Target, a VOC family virulence protein from Streptomyces (possibly one domain of it): MRVIAFDRLVLHVADIERSLAFYTGPLGLEPVRVEEWRAGKVSFPSVRVSPTTIIDLVEAPDGGAGGSNVDHICLVVEPLDWQQVIDSGIFTVLDGPGERFARRRCTAVR

Starting nanobody: QVQLQESGGGLVQTGGSLRLSCKASGRISSLNLMAWSRQAPGKQREFVASIRGRTGSTYYSGSVKGRFTVSRDNAKETVYLQMNDLKPEDSAVYYCAARSYLYDGSYYYSTEYWGRGTQVTVSS

A model of the two together, with the target as the first chain:
């Protein structure tokens, strides 16, 4: 099993519009699904870092009072041998393999 | 469960004004988004305006920007749509909607609530 890409970073932010202004203005990142988010079609927007990597901007449930803004990261791995992941005992499996965001397979571990 | 009730629709002349109200049965500050949509006969429902529950940030469709203003009164649990400079093209049933969402770290889920609508008719 080998990590081949950094898929996304998921951030909790206090004010999504303020974060968007920072990432799309001074940092020049491409907005993703922002108009859809503003119109209520999707629950959160993203910014694109590269063709394969995005940052998801999710509203913090407590307005940011918790002090931690990284929710998780997603990595692309190849090959994915599900049985080896289980048998290794290195990972705590939270959710089994499945397709998410039009990806081939996704799983949740810690 | 959130229930939404629109009011304030009616008949108005071109160039006139109306104010729509949307009363919620729950706290609107706890909802992620309150929005207005409209549907004219034979057309698909289209987005009009939205307001974020926590931040109060607003967003408008291009067809109404500059003429319509969305606002809220958290004490009354009510969202308003002030419609100025009305045109016959604004004639439609106007719906209030609310959205709340949960993001679980990998997948996101949303719940959407709709009112029954209020008719706005703009005559020449």
């Amino acid at each position: 099993m080998r990590v081949i890409a950094f898929d996304r970073l998921v951030l909790h932010v206090a004010d999504i519009e303020r974060s968007l202004a920072f990432y799309t203005g001074p940092l020049g990142l491409e907005p993703v699904r922002v108009e859809e988010w503003r119109a209520g079609k999707v629950s959160f927007p993203s910014v694109r870092v590269s063709p394969t990597t995005i940052i998801d901007l999710v509203e913090a449930p407590d307005g940011g009072a918790g002090g931690s803004n990284v929710d998780h990261i997603c990595l692309v791995v190849e090959p994915l041998d599900w049985q080896q992941v289980i048998d290794s005992g290195i990972f705590t499996v939270l959710d089994g393999p499945g397709e998410r965001f039009a990806r081939r397979r996704c799983t949740a571990v810690r | 469960q959130v229930q939404l009730q629109e009011s304030g629709g009616g008949l108005v002349q071109t160039g006139g004004s109306l104010r729509l109200s949307c009363k919620a049965s729950g706290r609107i500050s706890s909802l992620n988004l309150m929005a207005w949509s409209r549907q004219a006969p034979g057309k698909q429902r289209e987005f009009v305006a939205s307001i974020r529950g926590r931040t109060g940030s607003t967003y408008y469709s291009g067809s109404v920007k500059g003429r319509f203003t969305v606002s809220r009164d958290n004490a009354k649990e009510t969202v308003y749509l002030q419609m100025n400079d009305l045109k016959p093209e604004d004639s439609a049933v106007y719906y209030c909607a609310a959205r709340s969402y949960l993001y679980d770290g990998s997948y996101y889920y949303s719940t959407e609530y709709w009112g029954r609508g209020t008719q706005v008719t703009v005559s020449s």

The site includes target helix residues W37 to A39, the following loop through F44, and an acidic surface with D15, E17 and E59. The binder's CDR2 lies against the helix and, with CDR1, reaches E59, while CDR3 meets target G40, S43 and R100. Numbering is sequential along each chain, with no antibody scheme. All structures and outcomes here are computational predictions about the interface, not measurements.

## Step 1

N32D+Y108F is predicted to impair binding. Binder N32, in CDR1, hydrogen-bonds to target E59, while Y108, in CDR3, has no consistent partner. The variant cannot be placed reliably, but an aspartate beside E59 plausibly brings repulsion. The starting nanobody remains the working design.

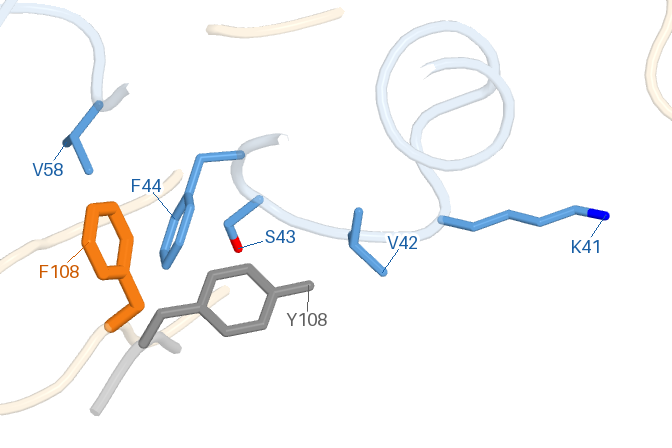
Y108F near target S43, F44 and V58, with the old side chain gray, the new one orange and target residues blue. These views use one predicted model apiece and draw its polar contacts as dashes; the discussion ignores those that don't recur across predictions.

## Step 2

S57D+R99N+Y103S+G105S ranks worse. In CDR3, R99 hydrogen-bonds to the target's G40 backbone, Y103 grazes target D71, and G105 has no regular contact. The new arrangement is uncertain. Asparagine may be too short to reach G40, and aspartate at CDR2 position 57 may repel nearby target E17.

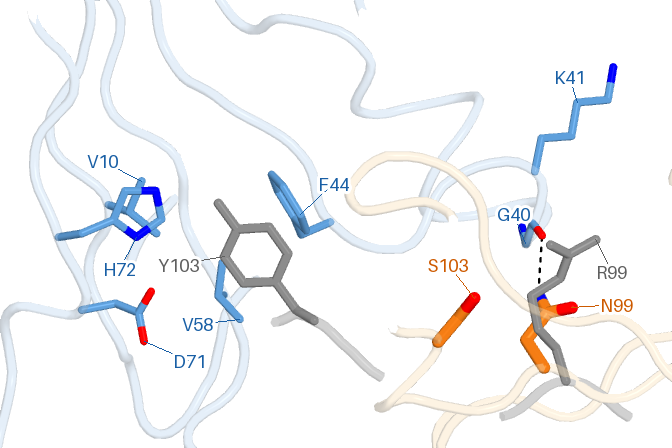
R99N+Y103S with target G40, K41 and D71.

## Step 3

Y59N+Y101Q brings a large predicted loss. CDR2's Y59 rests against target R38 and A39, and CDR3's Y101 against target S43. Smaller amides probably cannot cover the surface these rings do, although the variant has no dependable placement and neither replacement is isolated.

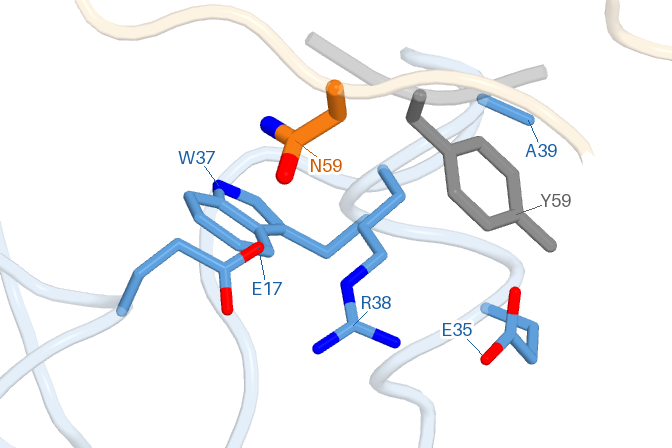
Y59N with target E17, R38 and A39.

## Step 4

R54M+Y108I+S110D is expected to reduce affinity. In CDR2, R54 forms a salt bridge with target E59 and hydrogen-bonds to the A14 backbone; the two CDR3 positions make little contact. The variant's position is unresolved, but methionine's neutral side chain can reproduce neither polar interaction, a likely cost.

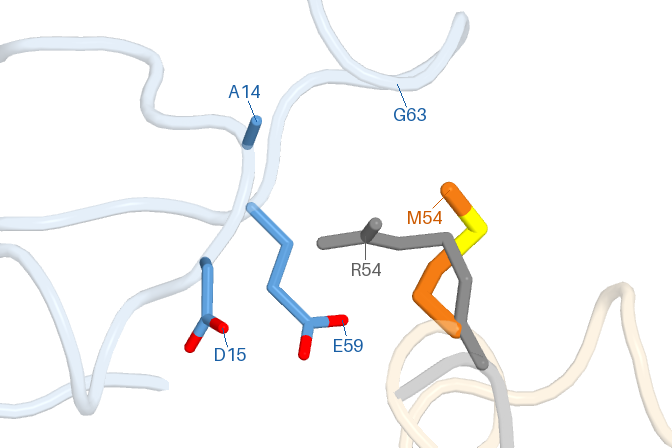
R54M with target A14 and E59.

## Step 5

G53I+S57R+Y101N is predicted to improve binding and becomes the working design. Where S57 only brushed target E17, R57 lies against it and forms a salt bridge with D15. A long, positive side chain seems suited to this acidic patch, though it is not tested alone. I53, also in CDR2, finds no regular partner, and N101 keeps only slight contact with target S43. Binder R52 exchanges its hydrogen bond to target W37 for an E59 salt bridge, and Y59 leaves target A39 and hydrogen-bonds to E17.

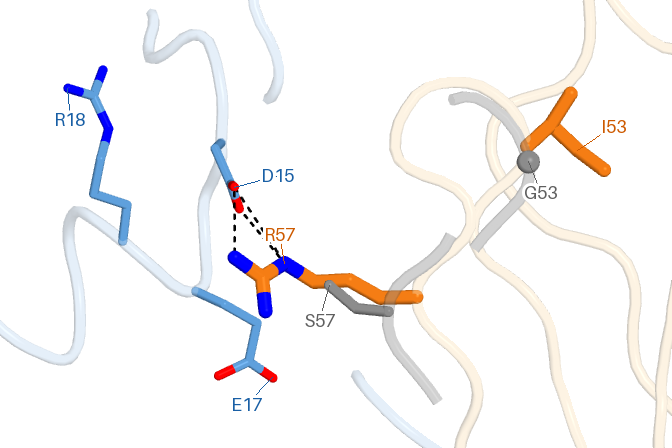
S57R+G53I with target D15, E17 and R18.

## Step 6

R54V+Y103A is predicted to destabilize the complex. V54 rests on target E59 without arginine's hydrogen bond to A14, and A103 loses the tyrosine's packing and hydrogen bond with target D71. Both losses may matter, though the binder also shifts.

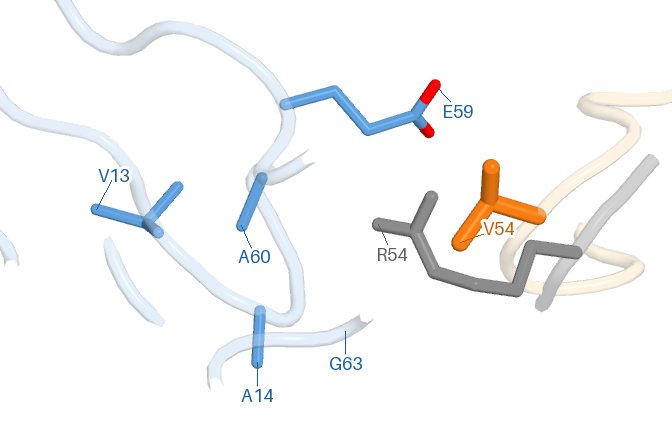
R54V with target A14, E59 and G63.

## Step 7

R57N+N101D+Y108D+E112Y ranks worse than the working design. N57 merely skims target D15 and E17, losing the salt bridge. The binder moves, with D101 and D108 engaging target S43, while CDR3 position 112 still only grazes G40. Removing a positive charge from the acidic patch may outweigh the new contacts.

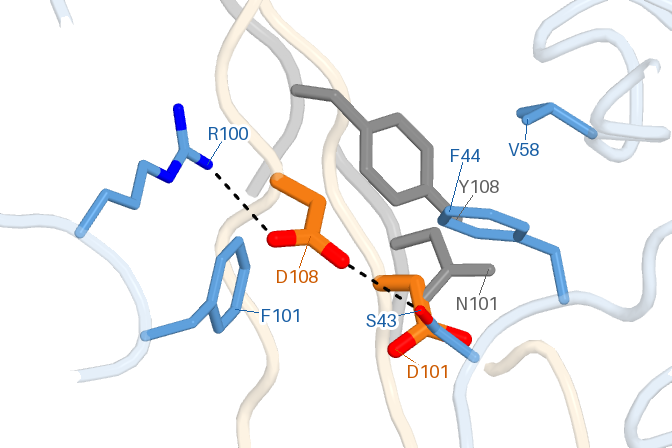
Y108D+N101D with target S43, F44 and V58.

## Step 8

R52P+R57K+Y59F is expected to reduce affinity sharply. Binder R52 and R57 pair with target E59 and D15, and Y59 hydrogen-bonds to E17. No reliable arrangement emerges, so the reasons are inferred: lysine keeps its charge, but proline removes one and may distort CDR2, and phenylalanine lacks tyrosine's hydroxyl.

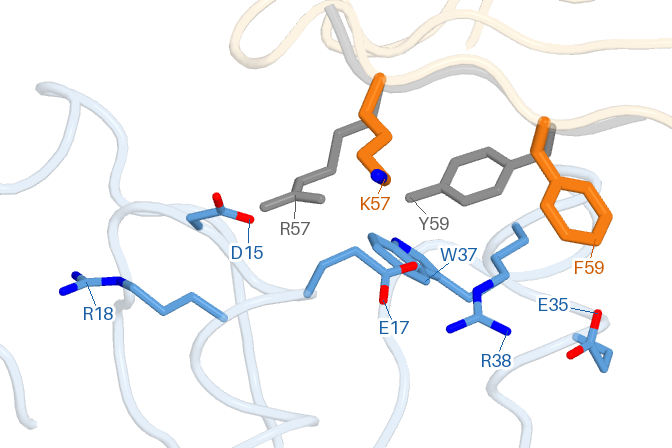
Y59F+R57K laid onto the earlier design's pose, with target D15, E17 and R38.

## Step 9

R99K+Y108S gives a predicted gain and is carried forward. K99 keeps the hydrogen bond to target G40 but drops arginine's contacts with K41, V42 and S43. Position 108 trades packing against target V58 for a backbone hydrogen bond to S43. The binder shifts, bringing Y103 against target V10 and F44, so the smaller side chains may together let CDR3 settle more comfortably.

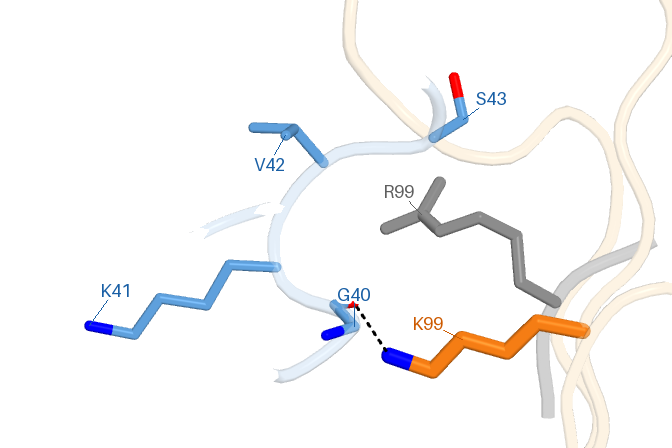
R99K with target G40 through S43.

## Step 10

L31F+L102S+S106G+S110G is predicted to stabilize the complex and joins the working design. Direct contacts do not explain this: position 31 in CDR1 and positions 102 and 110 in CDR3 lack consistent partners before and after, and 106 only brushes the target. The glycines may let CDR3 rearrange. Y103 leaves target V10 and F44 to meet P61 and hydrogen-bond to the E59 backbone, while Y107 gains a hydrogen bond to target R33.

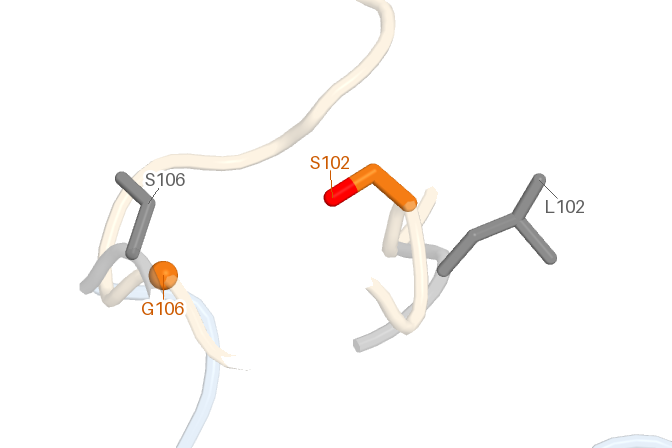
S106G+L102S, with no target residue close enough to draw.

## Step 11

R54W+Y59R+Y103H ranks far worse. In the working design, R54 hydrogen-bonds to the target's P61 backbone, Y59 covers target E17, W37 and R38, and Y103 lies against V58 and P61. The variant's placement is uncertain. Tryptophan may crowd the target loop, R59 may repel target R38, and histidine offers less reach than tyrosine.

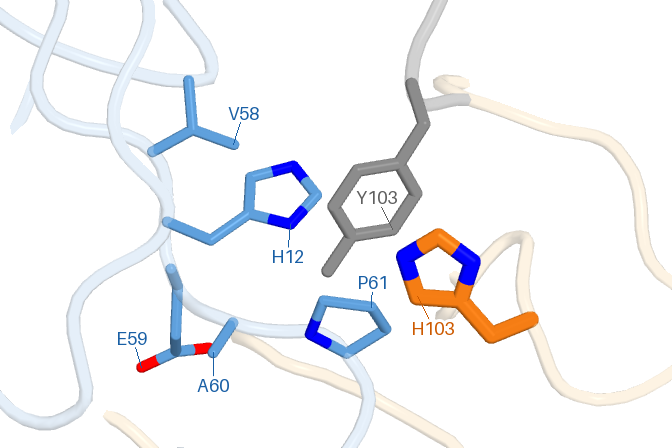
Y103H laid onto the earlier design's pose, with target V58, E59 and P61.

## Step 12

A large predicted loss follows R54D+G106I. D54 gives up the contacts with target P61 and G63 and puts a negative charge near E59, probably an unfavorable pairing. I106 reaches target L94, unlike the glycine, but the binder shifts and Y103 loses its hydrogen bond to E59.

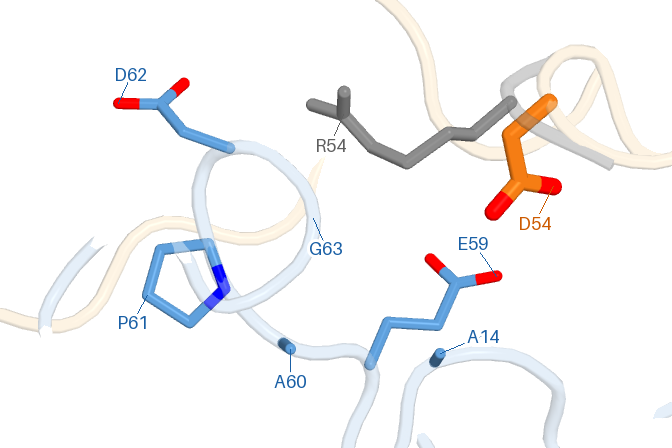
R54D with target E59, P61 and G63.

## Step 13

R52K+R57F+Y59R+G106L is predicted to impair binding severely. With no trustworthy placement, the old contacts are the guide. F57 cannot keep the salt bridge to target D15, R59 removes the ring from the target helix, and K52 may cover target W37 less well than arginine. Leucine may also restrict CDR3.

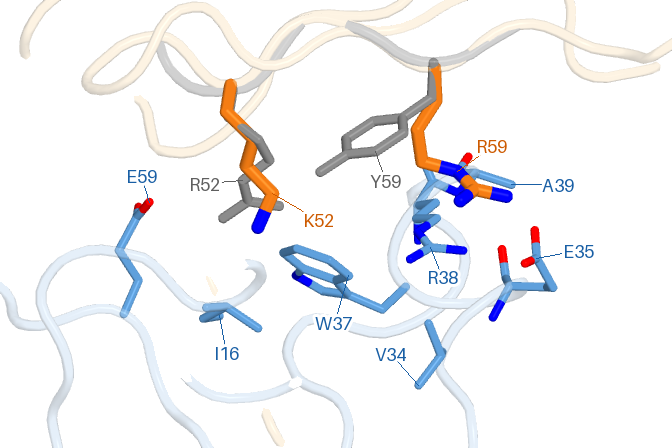
Y59R+R52K laid onto the earlier design's pose, with target W37, R38 and E59.

## Step 14

R54Y+G105M+Y107L is predicted to destabilize the complex greatly. Y54 keeps a hydrogen bond to target P61, and M105 reaches target A108 where glycine made only glancing contacts. However, Y107 lay across target R33, V42, F44 and F101 and hydrogen-bonded to R33 and S43, whereas L107 only meets R100. Losing that network is a likely contributor.

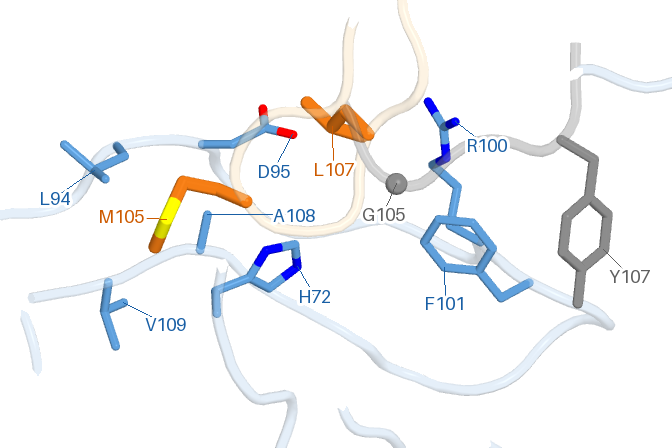
Y107L+G105M, with the old binder laid onto the new pose, near target R100, F101 and A108.

## Step 15

L33A+S50F+Y59I+Y107W ranks much worse. CDR1's L33 hardly contacts the target, but CDR2's S50 hydrogen-bonds to the target's R38 backbone, and both tyrosines are closely engaged. The new geometry is unresolved. Phenylalanine and tryptophan may be too bulky, and isoleucine cannot supply Y59's hydrogen bond to target E17.

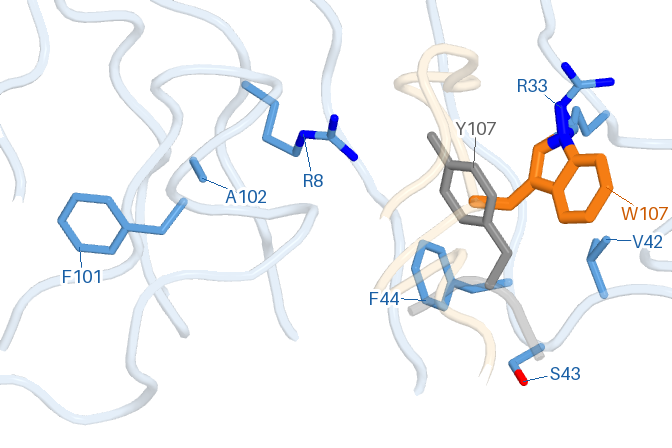
Y107W with target R33, V42, F44 and F101.

## Step 16

R57S+D104S+Y107G is a predicted loss. S57 gives up the salt bridge to target D15, and CDR3's S104 loses a backbone hydrogen bond to target R100. G107 retains the backbone bonds to target S43 but none of the ring's contacts. Binder R52 and Y59 also lose their bonds to target E59 and E17. Those bonds arrived with R57, suggesting that it helps position CDR2.

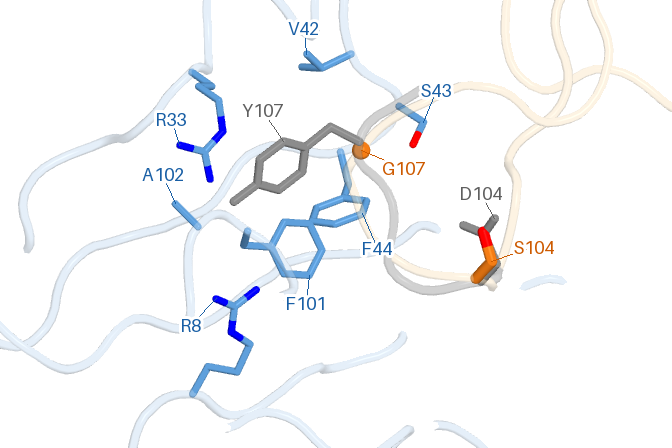
Y107G+D104S with target R33, S43, F44 and F101.

## The resulting design

The best design comes from step 10 and ranks far better than the start. It carries L31F+G53I+S57R+R99K+Y101N+L102S+S106G+Y108S+S110G, and its interface is predicted with confidence.

Final sequence: QVQLQESGGGLVQTGGSLRLSCKASGRISSFNLMAWSRQAPGKQREFVASIRIRTGRTYYSGSVKGRFTVSRDNAKETVYLQMNDLKPEDSAVYYCAAKSNSYDGGYSYGTEYWGRGTQVTVSS

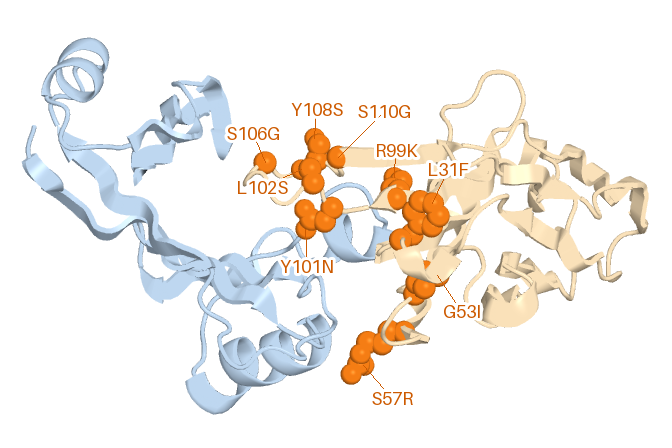
The whole final complex, with the target pale blue, the binder pale orange and side chains that differ from the start as orange spheres.

## What this target wants

Because replacements always come in groups, individual preferences are inferences. The predictions favor a positive CDR2 facing the target's acidic surface: R52 paired with E59, R57 with D15, and R54 reaching the loop backbone at P61. They also favor tyrosines that both pack and hydrogen-bond: Y59 at target E17, W37 and R38, Y103 at V58, E59 and P61, and Y107 among R33, V42, F44 and F101.

Supporting hydrogen bonds come from small polar residues at binder positions 32 and 50 and a long donor, lysine, at 99. Small residues at 106, 108 and 110 appear to help CDR3 fit. The predictions argue against acidic side chains near target D15, E17 or E59, removing CDR2's arginines, adding bulk at binder positions 50 or 106, and replacing those three tyrosines.